Minibinder variants against a bacterial transcriptional regulatory protein

The target is a transcriptional regulatory protein from bacteria.

Target sequence: MKSIRLLIVEDDRQIAEIQRRFVERLDAVELCGIAHTLADARDQIDVLQPDLVLLDVYFPDGSGLELLRELRAGDSPSDVILITAAKEVDTLRSALRGGVFDYILKPLVFERLQAAIQRYRQHLETLDSLNNVAQEEVDALLPRSQPEPTSESASRLPKGIDPLTLDKIRDVVKAPGDWSAEAVGQEIGASRTTARRYLEYLVSSEELTAEVTYGSVGRPERRYRAL

Starting minibinder sequence: SEEEDEEFLRALMKYFVFGYMPIAKMMGIKNEKEFKKIFREEFRKQVKYFDPDLPATDEKFDELYEKLKKENPKKFEEFFEELEKNN

Computed backbone of the complex, before any changes:
């Protein structure tokens, strides 16, 4: 498995050194940078594209929660583990909902970091497994570019795609305008993730087009439209 | 180097001691004796994750702890007053 590329965002240099030494003891983790301000963190995230960000809450130039909101509004692929003080948890609970992979109460002890990283690795392995299945299903839909096809040539739909649900989504997106995966999911009674899977299939089959647009808070979002 | 190791151990002591102060009451800690008992075990364990050759003895813990306390007398005084307030 590919190493997790991790960025530390911590304003206290001695604390950052403690975190660096903890990270060096983790298997399959590569420290790609350390940022001591939120401004530097923004720059490094843009340049380095880390998989995972260890993010403290308080900085001289603002709040780590501001950076978190920016990443979520921009639909950044970087995941966040928030490191927070106990006195902050009650005031932060609603802001943390849906925005972080995990949070760790200060002080950061090695076992807590190790457990969070192990859960994150399992999460990535699950995502990789789903992507491989989806890619195999897409490859089965392509024209016969493979020299030795198998006996399974009768099915045209990928393994995660139900034809009845697909038809429901086709009916929904016939209406004028563009659609988000969230909106389509609401219309058919499915999760956003399920709806996105079907919508991306319809993009790959050239029934829909998708463009990235910015929402009211500047977060990029894929929008789907009938061709 | 030994100087870099000592600086790191001091930073680690400060990080854990000051990090646990806000939650000590929730952990049921009532006084300094209980606080130090828990911290000796935690400090020893965390130091060994970094380098098993670094000193993690009770003597080293006490040395670093008392130095931190001497350097931050007001913070420790306020902390122990808060611990004992509701006991």
């Amino acid at each position: 498995m590919k190493s997790i590329r991790l960025l530390i965002v911590e304003d206290d240099r001695q604390i950052a050194e403690i975190q660096r030494r903890f990270v060096e003891r983790l298997d399959a983790v590569e420290l790609c940078g350390i940022a001591h301000t939120l401004a530097d963190a923004r720059d490094q995230i843009d340049v380095l594209q880390p998989d995972l960000v260890l993010l403290d809450v308080y900085f001289p130039d603002g709040s780590g929660l501001e950076l978190l909101r920016e990443l979520r509004a921009g639909d950044s692929p970087s995941d966040v583990i928030l490191i927070t003080a106990a006195k902050e948890v009650d005031t932060l609970r609603s802001a943390l909902r849906g925005g972080v992979f995990d949070y760790i109460l200060k002080p950061l002890v090695f076992e807590r970091l190790q457990a969070a990283i192990q859960r994150y690795r399992q999460h990535l392995e699950t995502l990789d497994s789903l992507n491989n299945v989806a890619q195999e299903e897409v490859d089965a839909l392509l024209p016969r570019s493979q020299p030795e096809p198998t006996s399974e040539s009768a099915s045209r739909l990928p393994k995660g795609i139900d034809p009845l649900t697909l038809d429901k989504i086709r009916d929904v997106v016939k209406a004028p305008g563009d659609w988000s995966a969230e909106a389509v999911g609401q219309e058919i009674g499915a999760s956003r993730t399920t709806a996105r899977r079907y919508l991306e299939y319809l993009v790959s089959s050239e029934e829909l087009t998708a463009e990235v647009t910015y929402g009211s808070v500047g977060r990029p979002e894929r929008r789907y439209r009938a061709l | 180097s030994e100087e870099e190791d000592e600086e790191f151990l001091r930073a680690l002591m400060k990080y854990f001691v000051f990090g646990y102060m806000p939650i000590a009451k929730m952990m049921g800690i009532k006084n300094e004796k209980e606080f130090k008992k828990i911290f000796r075990e935690e400090f020893r364990k965390q130091v060994k994750y970094f380098d098993p050759d670094l000193p993690a003895t009770d003597e080293k813990f006490d040395e670093l702890y008392e130095k931190l306390k001497k350097e931050n007398p007001k913070k420790f005084e306020e902390f122990f007053e808060e611990l004992e307030k509701n006991n």

All structures and outcomes described here are computed predictions, plausible but not verified by measurement.

Step 1 makes F50M in the binder's second helix, and predicted affinity increases over the starting design. Phe50 rests against the target's Arg21 and Phe22, and Met50 keeps the same partners, while the binder's Gln46 now also reaches target Phe22. Methionine is hydrophobic but more flexible than an aromatic ring, so it may fit this patch more easily and leave its neighbour room to settle. The F50M variant becomes the running best.

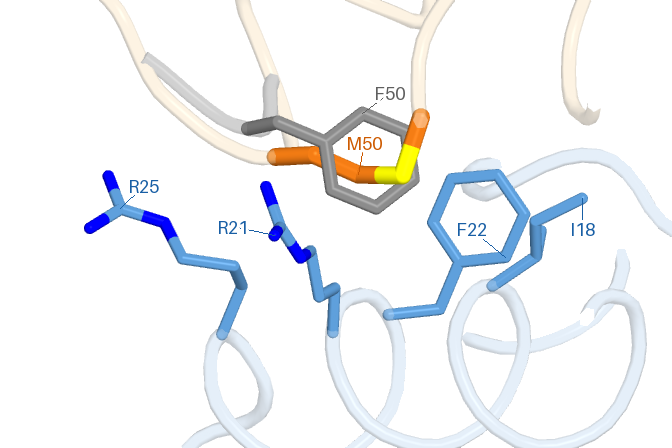
F50M is shown with target Ile18, Arg21, Phe22 and Arg25, with the old side chain in gray, the new one in orange and the target's residues in blue. Each close-up shows one of several predicted models, with close polar atoms joined by dashes; some don't hold up in repeat predictions, and the text doesn't count them.

Step 2 combines F8Y and I23A in the binder's first helix, a pair expected to reduce affinity sharply. Tyr8 lies against target Glu17, Ile18 and Arg21, just as Phe8 does. Ile23 only grazes target Ala86 and Lys106, and the shorter Ala23 makes no lasting contact. These small differences do not explain so large a loss. The added hydroxyl may be awkward to bury, or alanine may weaken the binder's own packing, but the effects cannot be separated here. Neither mutation is kept.

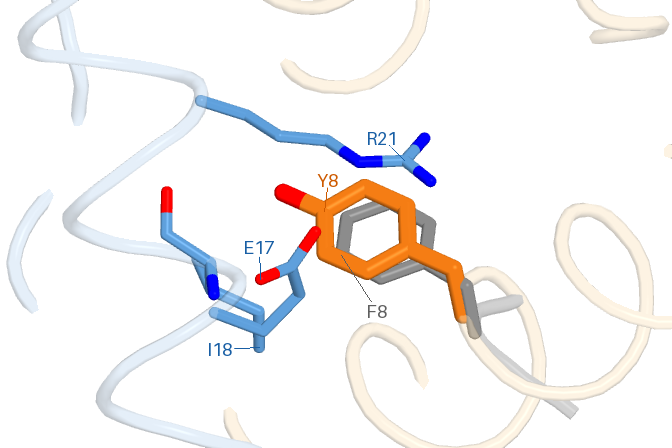
F8Y is shown beside target Glu17, Ile18 and Arg21.

Step 3 introduces Q46R and Y49N in the second helix, and predicted affinity decreases greatly. In the running best, Gln46 sits against target Phe22 and Val109 and hydrogen bonds to Glu111 and the backbone of Phe110. The binder's Tyr49 covers target Phe110 and Glu111, hydrogen bonds to Glu111, and uses its own backbone to bond to Arg25. The variant cannot be placed reliably on the target, so its contacts are unknown. Arginine might seem a good partner for a glutamate, but it is longer than glutamine and lacks the amide oxygen, and may not fit the same network. With both residues changed, either could be responsible. The running best stays as it is.

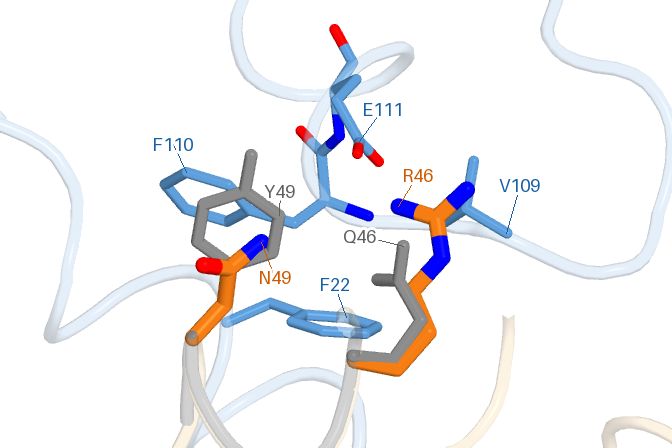
Q46R and Y49N are laid onto the earlier design's pose, with target Phe22, Val109, Phe110 and Glu111.

Step 4 tries E2K near the start of the first helix and is predicted to be neutral. Neither glutamate nor lysine holds a contact with the target here, which probably explains why reversing the charge matters so little. The mutation is not carried forward.

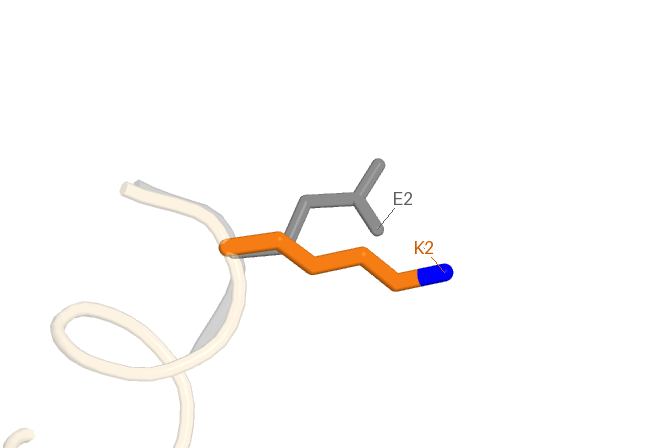
E2K is shown, with no target residue near enough to draw.

Step 5 pairs F16Y in the first helix with F39V in the second, and together they are predicted to boost binding. Phe16 leans on Pro107 and Val109 in a target loop. Tyr16 stays on Pro107, loses the Val109 contact and adds a hydrogen bond to the backbone of target Leu108, while the binder's Glu42 comes to rest on Val109. Loops often leave backbone groups free to pair, and tyrosine can reach one while keeping a ring against proline. That makes F16Y an appealing explanation, although F39V, which has no persistent target contact before or after, could contribute through the binder's fold. Both mutations join the running best.

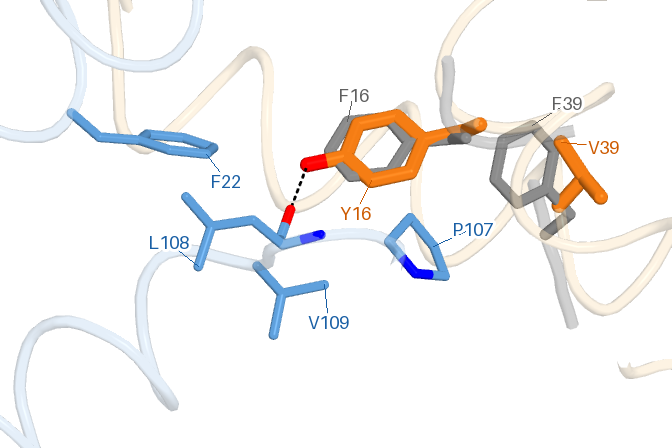
F16Y and F39V are shown with target Phe22, Pro107, Leu108 and Val109.

Step 6 makes F8Y and I23V in the first helix, and the combination is expected to hurt. Tyr8 keeps target Ile18 and Arg21 but loses the contact that Phe8 has with Glu17. Ile23 brushes target Ala86, Lys106 and Pro107, whereas Val23 brushes only Ala86. The loss is smaller than in step 2, perhaps because valine preserves more of isoleucine's bulk than alanine does, though the running best has also changed. Both steps add a hydroxyl at position 8 and shorten position 23, so neither identifies the cause. The pair is dropped.

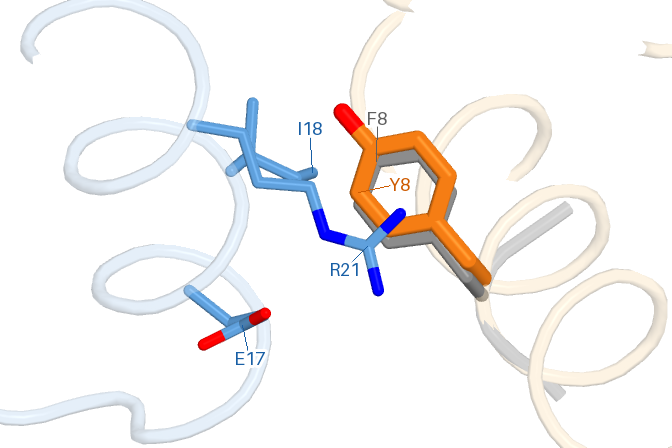
F8Y in this variant is drawn with target Glu17, Ile18 and Arg21.

Step 7, M13V in the first helix, is expected to enhance affinity. Neither Met13 nor Val13 has a stable contact with the target, so the contacts offer no explanation. An indirect effect on how this helix sits within the binder is possible. Val13 is carried forward.

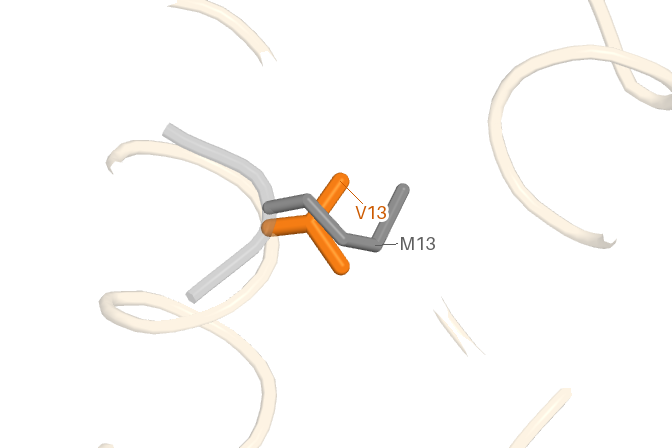
M13V is shown, with no target residue close enough to appear.

Step 8 applies E2K to the updated running best, and predicted affinity is essentially unchanged. As in step 4, the binder's position 2 does not engage the target with either charge. Glu2 stays.

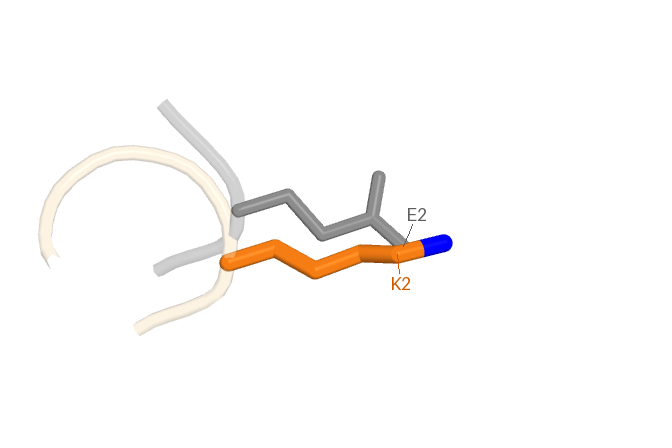
E2K is shown in this variant, with no target residue within drawing range.

Step 9 makes L12V in the first helix and is predicted to be beneficial. Leucine and valine both touch target Ile18, and the differences appear elsewhere. The binder's Met50 now also reaches Ile18, its Tyr49 meets target Phe22, and its loop residue Asp51 forms a salt bridge with target Arg21. A reasonable inference is that the shorter side chain preserves the hydrophobic contact while letting the end of the second helix draw closer. This variant becomes the running best.

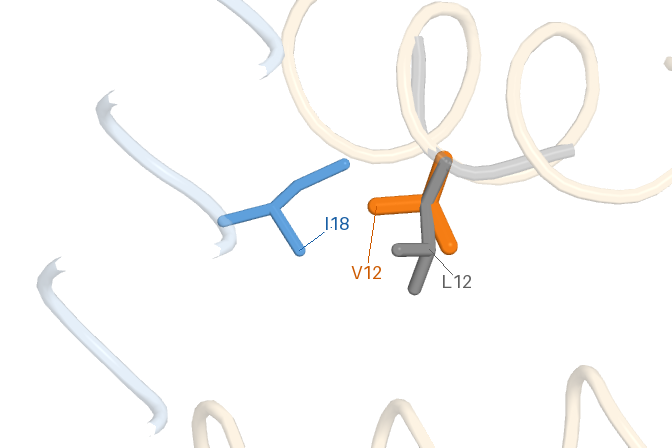
L12V is shown next to target Ile18.

Step 10 tries Y49M in the second helix, with no appreciable change in predicted binding. Met49 keeps the contact with target Phe110 and the hydrogen bond from its own backbone to target Arg25. It gives up tyrosine's contacts with target Phe22 and Glu111, including the hydrogen bond to Glu111. Those interactions appear to be dispensable, or offset in a way the contacts do not show. The running best retains Tyr49.

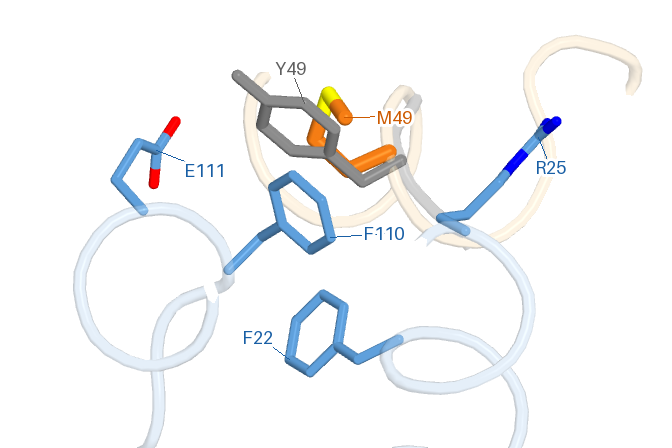
Y49M is shown with target Phe22, Arg25, Phe110 and Glu111.

Step 11 makes Y49N alone, and it is predicted to be neutral. Asn49 still touches target Phe22 and Phe110 and hydrogen bonds to Glu111, but no longer lies against Glu111 or bonds to Arg25. The position thus seems to accept aromatic, aliphatic and small polar side chains. This points to Q46R as the likelier source of the loss in step 3, with the caveat that the binder has since changed elsewhere. Y49N is not adopted.

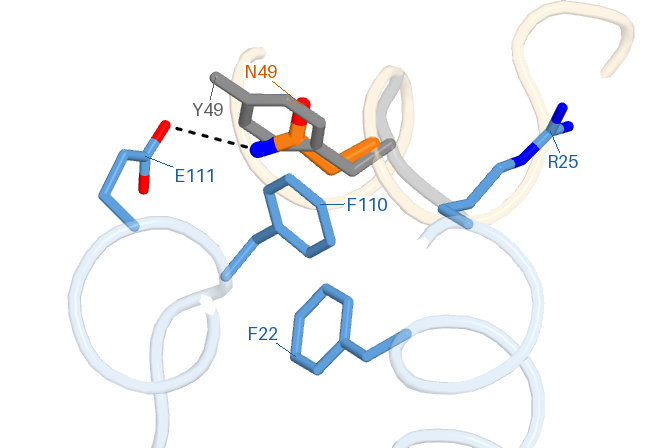
Y49N is drawn among target Phe22, Arg25, Phe110 and Glu111.

Step 12 combines V12L and Y15F in the first helix and is predicted to diminish binding. Leu12 still meets target Ile18, but the gains of step 9 vanish: binder Tyr49, Met50 and Asp51 lose target Phe22, Ile18 and Arg21, respectively. Tyr15 sits against target Ile15, Ile18 and Pro107 and hydrogen bonds to the Leu108 backbone. Phe15 keeps the isoleucines and touches Leu108 in place of Pro107, but has no hydroxyl to make that bond. Restoring leucine could account for the decline by itself, so the cost of losing the hydroxyl is uncertain. Val12 and Tyr15 remain.

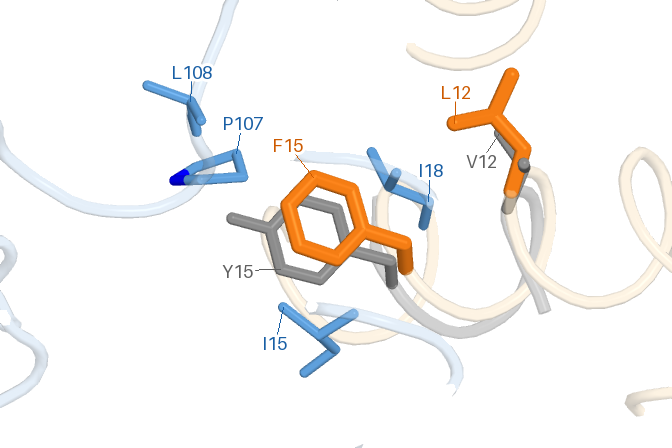
Y15F and V12L are shown with target Ile15, Ile18, Pro107 and Leu108.

Step 13 places E81K in the binder's fourth helix, and predicted affinity holds level. Neither side chain stays in touch with the target, so the new charge has no evident partner there. The running best is unchanged.

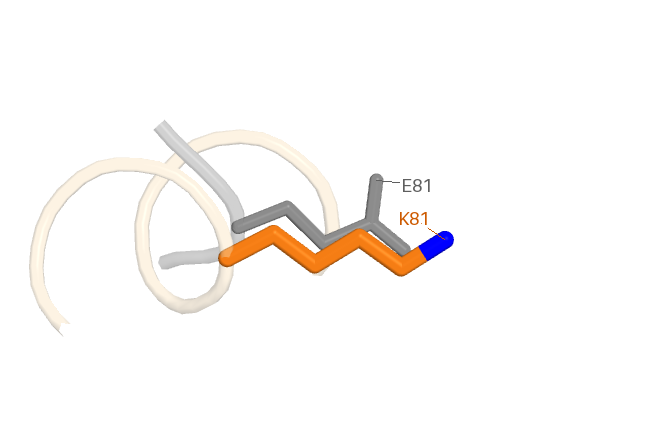
E81K is shown, with no target residue near enough to include.

Step 14 makes K75L, also in the fourth helix, and is expected to neither help nor hurt. Lys75 has no regular contact with the target, and the hydrophobic leucine gains none. The mutation is set aside.

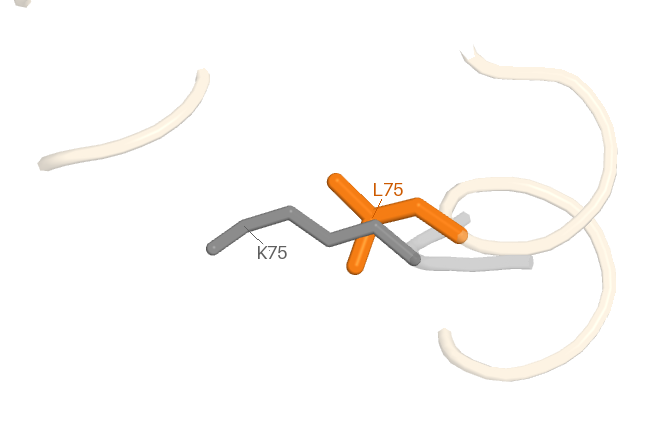
K75L is shown, with the target's residues too distant to draw.

Step 15 tries F8K in the first helix and is predicted to be deleterious. Phe8 spans target Glu17, Ile18 and Arg21, whereas Lys8 touches only Arg21 and brings a positive charge close to it. The salt bridge between binder Asp51 and target Arg21 also disappears. Lost hydrophobic contact and charge repulsion probably both contribute. Phe8 is retained.

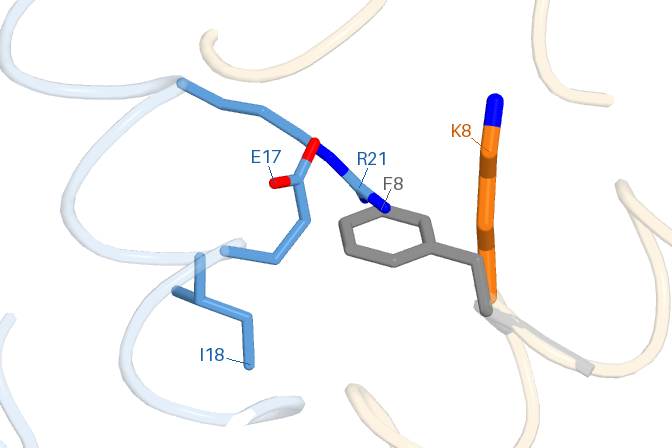
F8K is shown against target Glu17, Ile18 and Arg21.

The best design overall is the one from step 9, carrying L12V, M13V, F16Y, F39V and F50M. Its predicted binding is far better than that of the starting design, and its interface is modelled with confidence.

Final sequence: SEEEDEEFLRAVVKYYVFGYMPIAKMMGIKNEKEFKKIVREEFRKQVKYMDPDLPATDEKFDELYEKLKKENPKKFEEFFEELEKNN

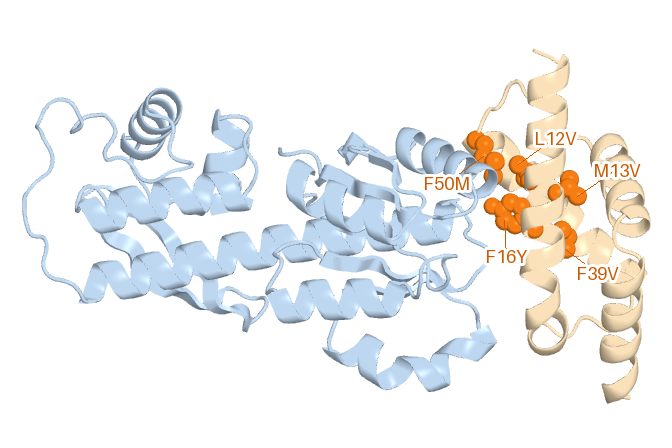
The whole final complex is shown with the target in pale blue, the binder in pale orange and the side chains that differ from the start as orange spheres.

The predictions favor a binder that covers the target's helical patch around Ile18, Arg21 and Phe22 with hydrophobic side chains of well-matched size. On the binder, that means phenylalanine at position 8, valine over leucine at 12, and methionine over phenylalanine at 50, with Asp51 placed to pair with target Arg21. Along the target's stretch from Pro107 to Glu111, they favor side chains that combine close packing with hydrogen bonds to the backbone: binder Tyr15 and Tyr16 to Leu108, and binder Gln46 to Phe110, although none of these is changed in isolation. Binder Ala11, Tyr20 and Glu42 complete the interface and are untested. Away from it, valine is preferred to methionine at binder position 13 for reasons that remain unclear, and Val39 is supported only in company with Tyr16.

Binder position 49 tolerates tyrosine, methionine or asparagine, and the mutations at 2, 75 and 81 make little predicted difference. The predictions argue against lysine at position 8 beside target Arg21, extra bulk at 12, tyrosine at 8 together with a shortened residue 23, and probably arginine in place of Gln46.